# Reshaping a nanobody against Methylobacterium chorismate mutase

The nanobody covers a helical surface of chorismate mutase from Methylobacterium, where acidic and basic side chains lie among small hydrophobic patches. Every structure and binding verdict here comes from computation rather than experiment.

Target sequence: MSQIIVPQQPQDPVAGLVGAQIDALLAELHRKRAELTEQRTGLDRRGPTGDARIDRLNVELGVQISDGLATINQLIEQVETFAIDMTRDLPAA

Starting nanobody: QVQLQESGGGLVQPGGSLRLSCAASGSISSAFDTGWYRQPPGKQREWVATITRRGRIIYADSVKGRFAISRDNAKNTVYLQMNDLKPEDTAVYYCNAFQGDIDSWGQGTQVTVSS

The predicted pose of the binder on its target:
């Protein structure tokens, strides 16, 4: 596990490894956000079916997708805040 | 919600370059994560790149090293510089912005990479 020892963004080698891990996590979160956004688009495109029970289930699914998006957005914000705090709290080399 | 409009798409040969622009109706620098998505023919829309409201830049693996996202806060515009284009980059490209749970999308601009 030596390929990411060289700093790429932060000036501290430990911060460089953490920065690469943060970038990978953010990329994964953004990819998941895209997947949920596409699911919402697909559900919205379907529209009402005329069956009250199916339409109620589609509303519930829409709520679940929206809750998932809110969670992903909160995680993105937390990871970005952590990344900023890590940079500010590290001693200068 | 912010209004977004993409431009700069077109037909280009493999190995060529294009620069996409996304003009926003209001300030996007500190309130929004802004990014680019694309929808290849017959496929679901997929994430390409993001510049966050705090300025961090993140790319999907498939475009890393070839595409560069940037933002001009004075012009409220997000750019996607696309270099070394390949046929698999053919798609409708969408600009988007997230403010919390609210997302805004442009109408899309077609990029076609073909010899």
């Amino acid at each position: 596990m030596s390929q990411i020892i060289v700093p790429q963004q932060p000036q501290d080698p430990v911060a460089g490894l953490v920065g690469a891990q943060i970038d990978a996590l953010l990329a994964e979160l953004h990819r998941k956000r895209a997947e949920l956004t596409e699911q919402r688009t697909g559900l919205d495109r379907r529209g009402p079916t005329g069956d009250a029970r199916i339409d109620r289930l589609n509303v519930e699914l829409g709520v679940q997708i929206s809750d998932g998006l809110a969670t992903i957005n909160q995680l993105i914000e937390q990871v970005e805040t952590f990344a900023i705090d890590m940079t500010r709290d590290l001693p200068a080399a | 919600q912010v209004q977004l409009q993409e431009s700069g798409g077109g037909l280009v040969q493999p190995g060529g370059s294009l620069r996409l622009s996304c003009a926003a109706s209001g300030s996007i620098s500190s309130a929004f994560d802004t990014g680019w998505y694309r929808q290849p023919p017959g496929k679901q829309r997929e994430w390409v790149a993001t510049i966050t409201r705090r300025g961090r830049i993140i790319y999907a693996d498939s475009v890393k090293g070839r595409f560069a996202i940037s933002r001009d806060n004075a012009k409220n515009t997000v750019y996607l510089q696309m270099n070394d284009l390949k046929p698999e980059d053919t798609a409708v490209y969408y600009c988007n912005a997230f403010q919390g749970d609210i997302d805004s999308w442009g109408q899309g601009t077609q990029v076609t990479v073909s010899s």

Residues are numbered sequentially along each chain, not by an antibody scheme. All substitutions are in the nanobody, and each mutant is compared with its parent, the best design so far.

## 1. Thr52→Lys, Arg54→Ser, Phe98→Tyr

The mutant with Thr52→Lys, Arg54→Ser and Phe98→Tyr is expected to be a weaker binder. In the parent's CDR2 loop, Thr52 hydrogen-bonds to target Glu80 and Arg54 forms a salt bridge with target Glu77. In CDR3, Phe98 rests against target Arg33. The mutant cannot be placed reliably, so its contacts are unknown.

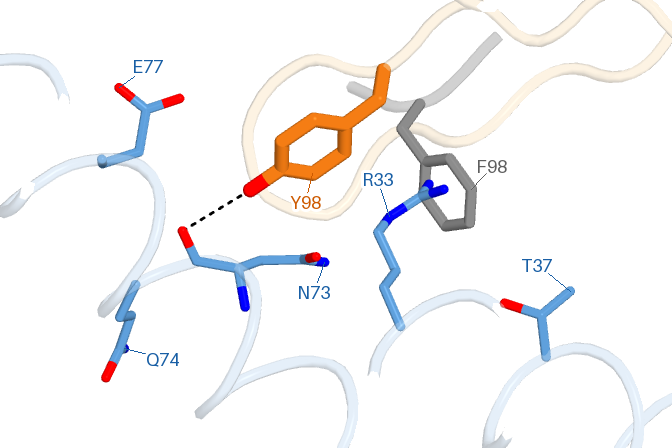
Phe98→Tyr, with the old side chain gray, the new one orange, and target residues including Arg33 and Asn73 blue. In every panel, a dashed line is a polar contact in that particular model; the text counts only contacts that most of the models share.

## 2. Arg53→Tyr, Arg56→His, Phe98→Tyr

Together, Arg53→Tyr, Arg56→His and Phe98→Tyr give a predicted loss. The parent's CDR2 residues Arg53 and Arg56 pair with target Glu77 and Asp23, respectively. Removing positive charge beside these acids may be costly, but no dependable structure emerges to confirm it.

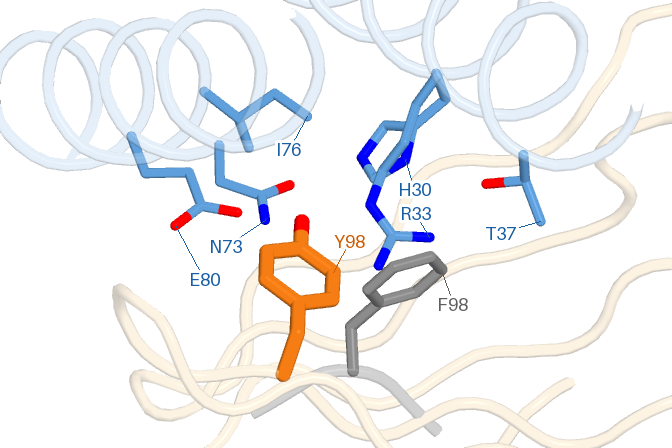
Phe98→Tyr with target His30, Arg33 and Asn73.

## 3. Arg53→Lys, Phe98→Arg, Gly100→Pro

Combining Arg53→Lys, Phe98→Arg and Gly100→Pro is predicted to be very harmful. The binding mode is uncertain. Lysine keeps the charge facing target Glu77, but Arg98 could repel target Arg33, and proline could distort the CDR3 backbone where Gly100 hydrogen-bonds to target Asn73.

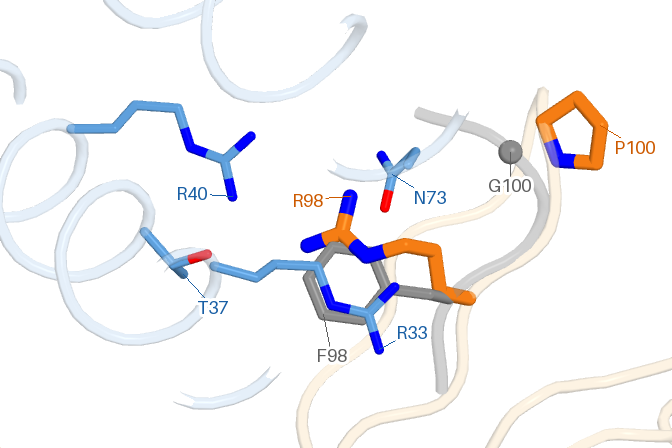
Phe98→Arg and Gly100→Pro laid onto the parent's pose, with target Arg33, Arg40 and Asn73.

## 4. Ser30→Gly, Phe98→Leu, Asp101→Asn

With Ser30→Gly, Phe98→Leu and Asp101→Asn, the nanobody is expected to be a stronger binder. Leu98 keeps the contact with target Arg33 and also reaches Asn73 and Ile76. Asn101 gives up the aspartate's contacts with target Ala70 and Asn73, while CDR1 position 30 makes no lasting contact either way.

The nanobody shifts, gaining framework hydrogen bonds from Tyr37 to target His30 and Arg33 and from Gln39 to target Glu38, while Arg54 leaves target Glu77. No substitution can be credited alone, and all three pass into the new parent.

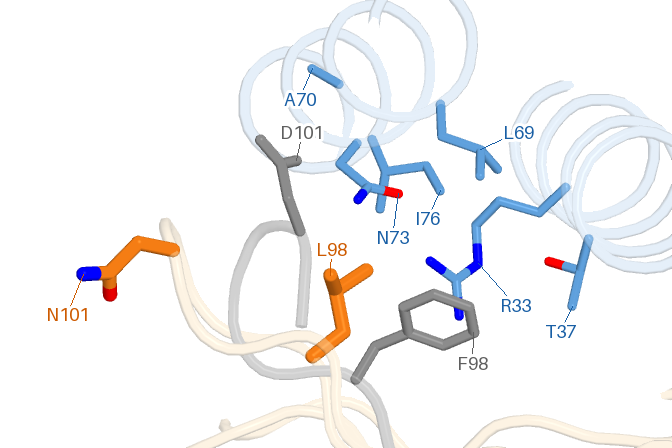
Phe98→Leu and Asp101→Asn with target Arg33, Ala70, Asn73 and Ile76.

## 5. Arg53→Lys, Arg54→Gly, Asp103→Gln

Arg53→Lys, Arg54→Gly and Asp103→Gln are predicted to be harmful as a set. Lys53 pairs with target Glu77 and Glu80, but Gly54 cannot reach target Ile84. In CDR3, Gln103 reduces a salt bridge with target Arg33 to a hydrogen bond. These losses may outweigh the added pairing.

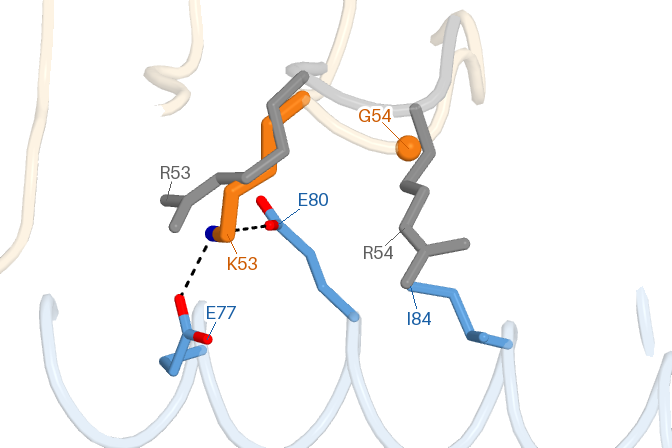
Arg53→Lys and Arg54→Gly with target Glu77, Glu80 and Ile84.

## 6. Asp33→Gln, Arg53→Met, Ile58→Val

Asp33→Gln, Arg53→Met and Ile58→Val bring a large predicted loss. In CDR1, Gln33 removes a negative charge near target Glu80 and hydrogen-bonds to target His30. However, Met53 loses the salt bridge to target Glu77, and the shorter Val58 keeps target Leu26 but lets go of Asp23. Weaker CDR2 anchoring is one possible cause.

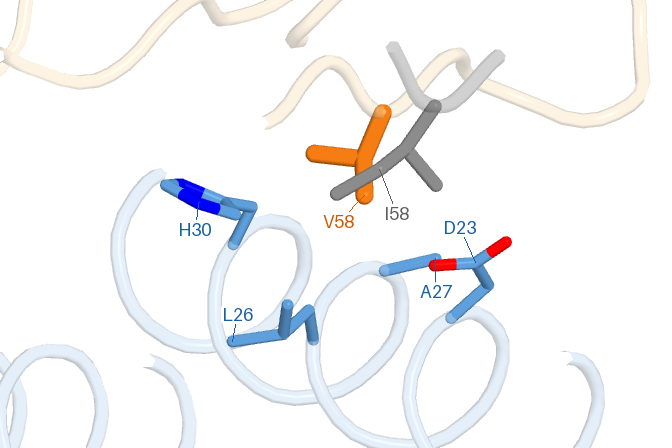
Ile58→Val with target Asp23, Leu26, Ala27 and His30.

## 7. Thr50→Gln, Arg56→Phe, Asp103→Arg

The mutant carrying Thr50→Gln, Arg56→Phe and Asp103→Arg is expected to be a much weaker binder. Its position on the target is unresolved. In the parent, Thr50 touches target His30, Arg56 pairs with target Asp23, and Asp103 pairs with target Arg33. Reversing the charge at 103 plausibly turns attraction into repulsion.

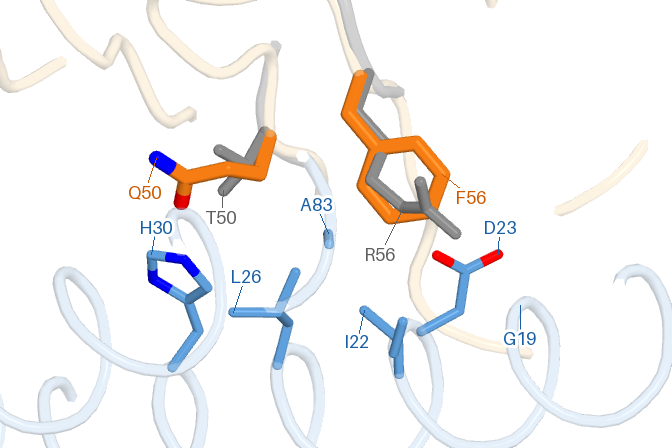
Arg56→Phe and Thr50→Gln laid onto the parent's pose, with target Gly19, Asp23 and His30.

## 8. Asp33→Asn, Thr52→Tyr, Asn96→Phe

Introducing Asp33→Asn, Thr52→Tyr and Asn96→Phe is predicted to be very harmful. Tyr52 extends beyond the threonine's contact with target Glu80 to Leu26, His30 and Ile76, while Asn33 only grazes the target. In CDR3, Phe96 lies against target Arg33 but cannot keep the asparagine's hydrogen bond. Extra packing apparently fails to replace the polar interactions.

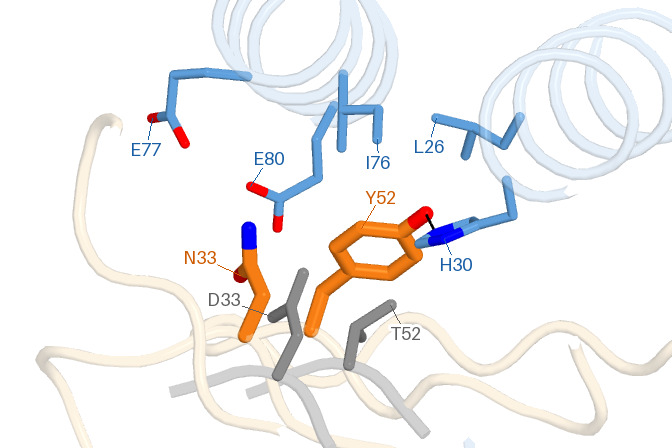
Thr52→Tyr and Asp33→Asn with target Leu26, His30, Ile76 and Glu80.

## 9. Gly100→Leu

Gly100→Leu alone produces a large predicted loss. The glycine backbone hydrogen-bonds to target Glu77, whereas leucine loses that bond and merely brushes target Asn73. Glycine probably permits a loop shape or close approach that a side chain obstructs.

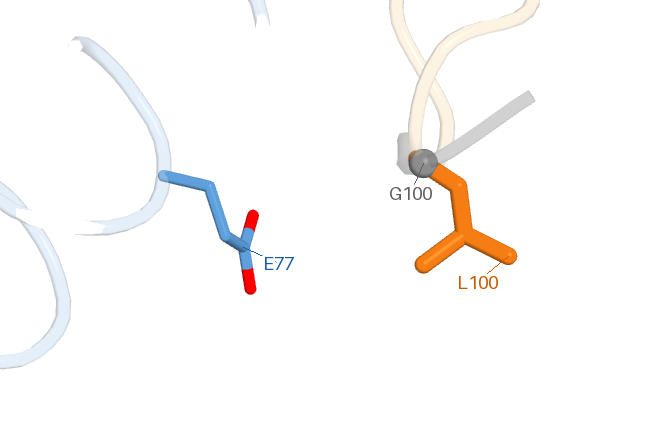
Gly100→Leu with target Glu77.

## 10. Arg56→Ala

Arg56→Ala is predicted to be helpful. Arginine forms a salt bridge with target Asp23 and a hydrogen bond to the backbone of target Gly19, while alanine simply sits against Asp23. The nanobody shifts, bringing its Asp33, Tyr37 and Gln44 against target His30, Thr37 and Gly42, respectively, and shedding the framework hydrogen bonds gained in mutant 4.

Trimming the long side chain may allow a better overall fit, even at the price of a salt bridge. This mutant becomes the parent.

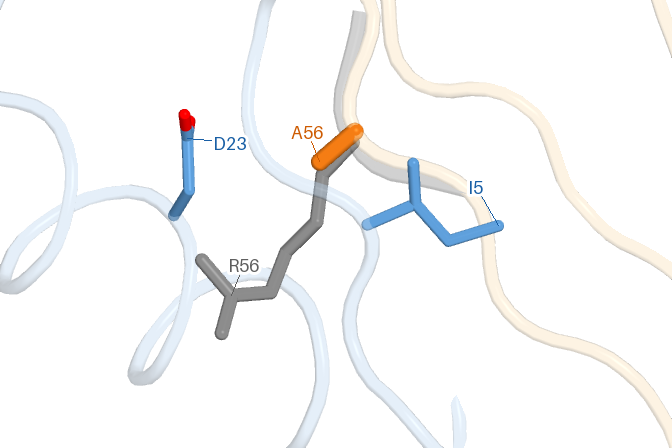
Arg56→Ala, with the old binder laid onto the new pose, and target Ile5 and Asp23.

## 11. Ile57→Thr, Tyr59→Glu, Asp103→Phe

After Ile57→Thr, Tyr59→Glu and Asp103→Phe, a much weaker binder is expected. CDR2 positions 57 and 59 have no persistent target contact before or after. Phe103 loses the salt bridge to target Arg33 and finds no new partner, making it the likeliest cause, though indirect effects of the others remain possible.

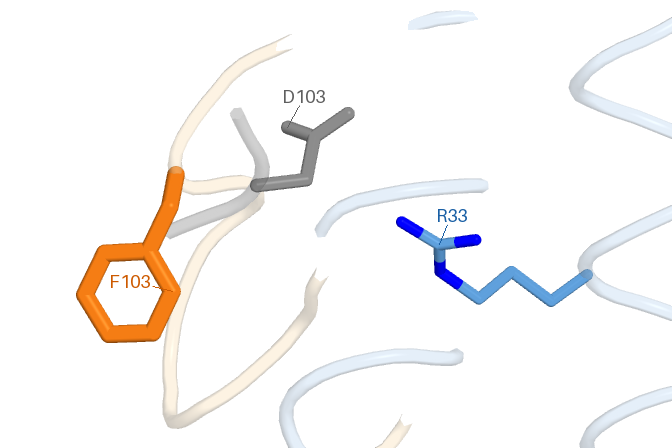
Asp103→Phe with target Arg33.

## 12. Asp33→Thr

On its own, Asp33→Thr is predicted to be very harmful. Threonine still touches target His30 and removes the like charge near target Glu80, so local contacts do not explain the result. The cost may lie in CDR2, where Thr52, Arg53 and Arg54 lose their respective contacts with target His30, Glu80 and Ile22.

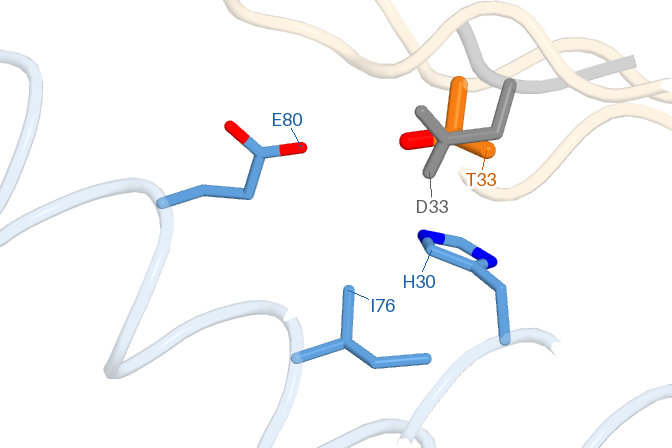
Asp33→Thr with target His30, Ile76 and Glu80.

## 13. Thr52→His

For Thr52→His, the predicted loss is large. Threonine fits against target His30, and the mutant yields no trustworthy complex. A ring may be too bulky here, consistent with the losses in mutants carrying lysine or tyrosine at this position.

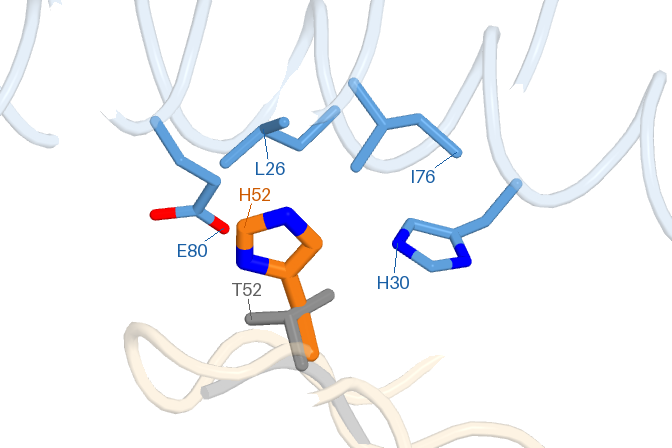
Thr52→His laid onto the parent's pose, with target Leu26, His30 and Glu80.

## 14. Thr50→Ile, Leu98→Arg, Gly100→Arg

Thr50→Ile, Leu98→Arg and Gly100→Arg are expected to make a much weaker binder. Ile50 preserves the contact with target His30. Arg98 gains a salt bridge to target Glu77 but puts positive charge beside target Arg33, and the backbone hydrogen bond at position 100 moves from target Glu77 to Asn73. Binder Asn96 also loses its bond to Arg33. Repulsion and the missing glycine could both contribute.

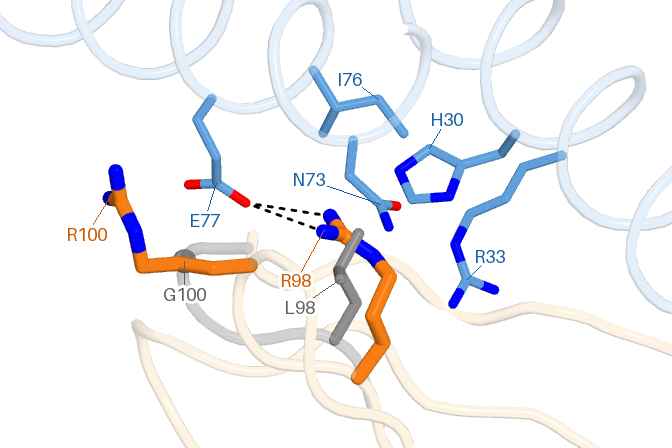
Leu98→Arg and Gly100→Arg with target Arg33, Asn73 and Glu77.

## 15. Thr50→Asp, Thr52→Ser, Leu98→Trp

Together, Thr50→Asp, Thr52→Ser and Leu98→Trp give a predicted gain. Asp50 adds a hydrogen bond to target His30, which the smaller Ser52 now only skims. Trp98 retains the leucine's contacts with target Arg33 and Asn73 and extends to His30, as does binder Ile58.

Enclosing this histidine more fully may outweigh the lost salt bridge between binder Arg53 and target Glu80, although the individual contributions cannot be separated. All three substitutions join the parent.

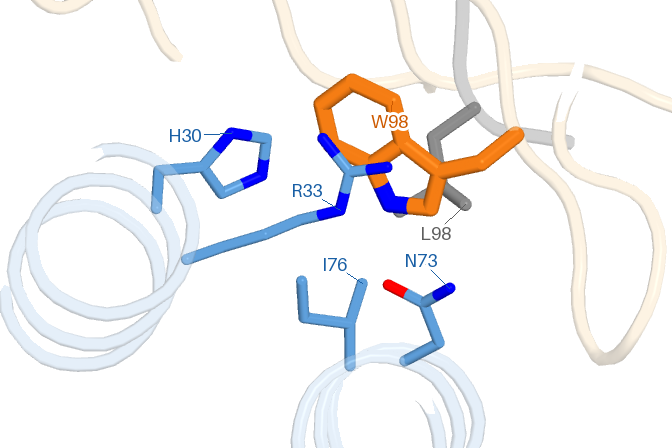
Leu98→Trp with target His30, Arg33, Asn73 and Ile76.

## 16. Asp50→Gly, Tyr59→Phe, Gly100→Thr

Combining Asp50→Gly, Tyr59→Phe and Gly100→Thr is predicted to be very harmful. The mutant has no reliable placement. Gly50 removes the side chain that bonds to target His30, and Thr100 may disturb the backbone bond to target Glu77. Tyr59 meets target Arg31 through its backbone, which phenylalanine could in principle also do.

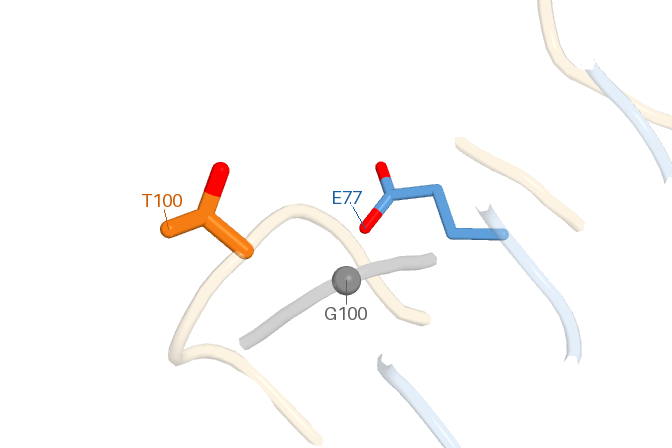
Gly100→Thr with target Glu77.

## 17. Ser52→His, Arg53→Tyr, Trp98→Phe

Ser52→His, Arg53→Tyr and Trp98→Phe lead to a large predicted loss. The new contacts are uncertain, but His52 is already unfavorable alone in mutant 13. Tyr53 cannot keep the salt bridge to target Glu77, and Phe98 offers a smaller ring to span target His30, Arg33 and Asn73.

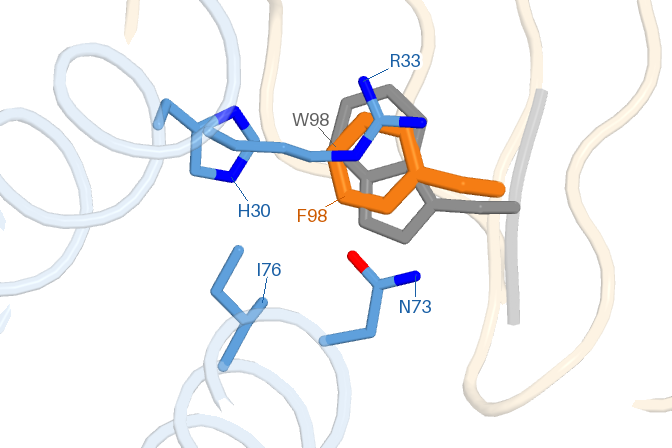
Trp98→Phe with target His30, Arg33 and Asn73.

## What this target wants from a binder

Mutant 15 is the best design overall and is expected to be a much stronger binder than the starting nanobody, with a confidently modelled interface. It carries Ser30→Gly, Thr50→Asp, Thr52→Ser, Arg56→Ala, Phe98→Trp and Asp101→Asn.

Final nanobody: QVQLQESGGGLVQPGGSLRLSCAASGSISGAFDTGWYRQPPGKQREWVADISRRGAIIYADSVKGRFAISRDNAKNTVYLQMNDLKPEDTAVYYCNAWQGNIDSWGQGTQVTVSS

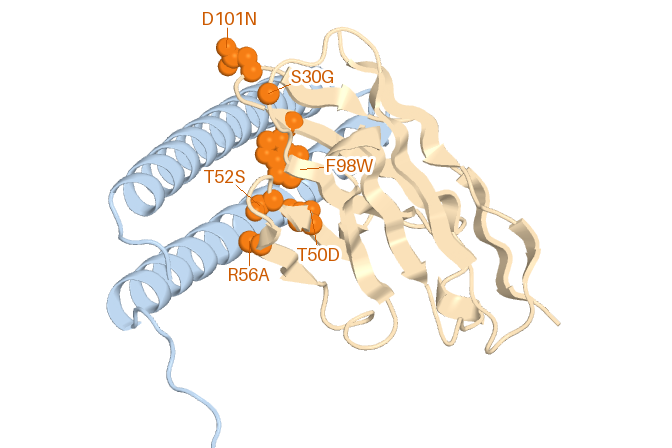
The final complex, with the target pale blue, the nanobody pale orange, and side chains that differ from the start as orange spheres.

The predictions favor surrounding target His30 with a hydrogen-bonding Asp50, a broad Trp98 ring, and packing from Asp33 and Ile58. They also favor complementary polar groups nearby: binder Asp103 and Asn96 at target Arg33, binder Arg53 at target Glu77, and binder Arg54 at target Asp23. Framework Tyr37, Trp47 and Trp105 add aromatic packing along the target helix from Arg31 to Glu38. Most of this rests on combined substitutions or on contacts alone.

Single substitutions give the firmest guidance: the predictions favor keeping the binder's Asp33 and Gly100, avoiding a bulky ring at 52, and choosing alanine over arginine at 56. More tentatively, they disfavor positive charge at 98 or 103, beside target Arg33, and uncharged replacements for binder Arg53.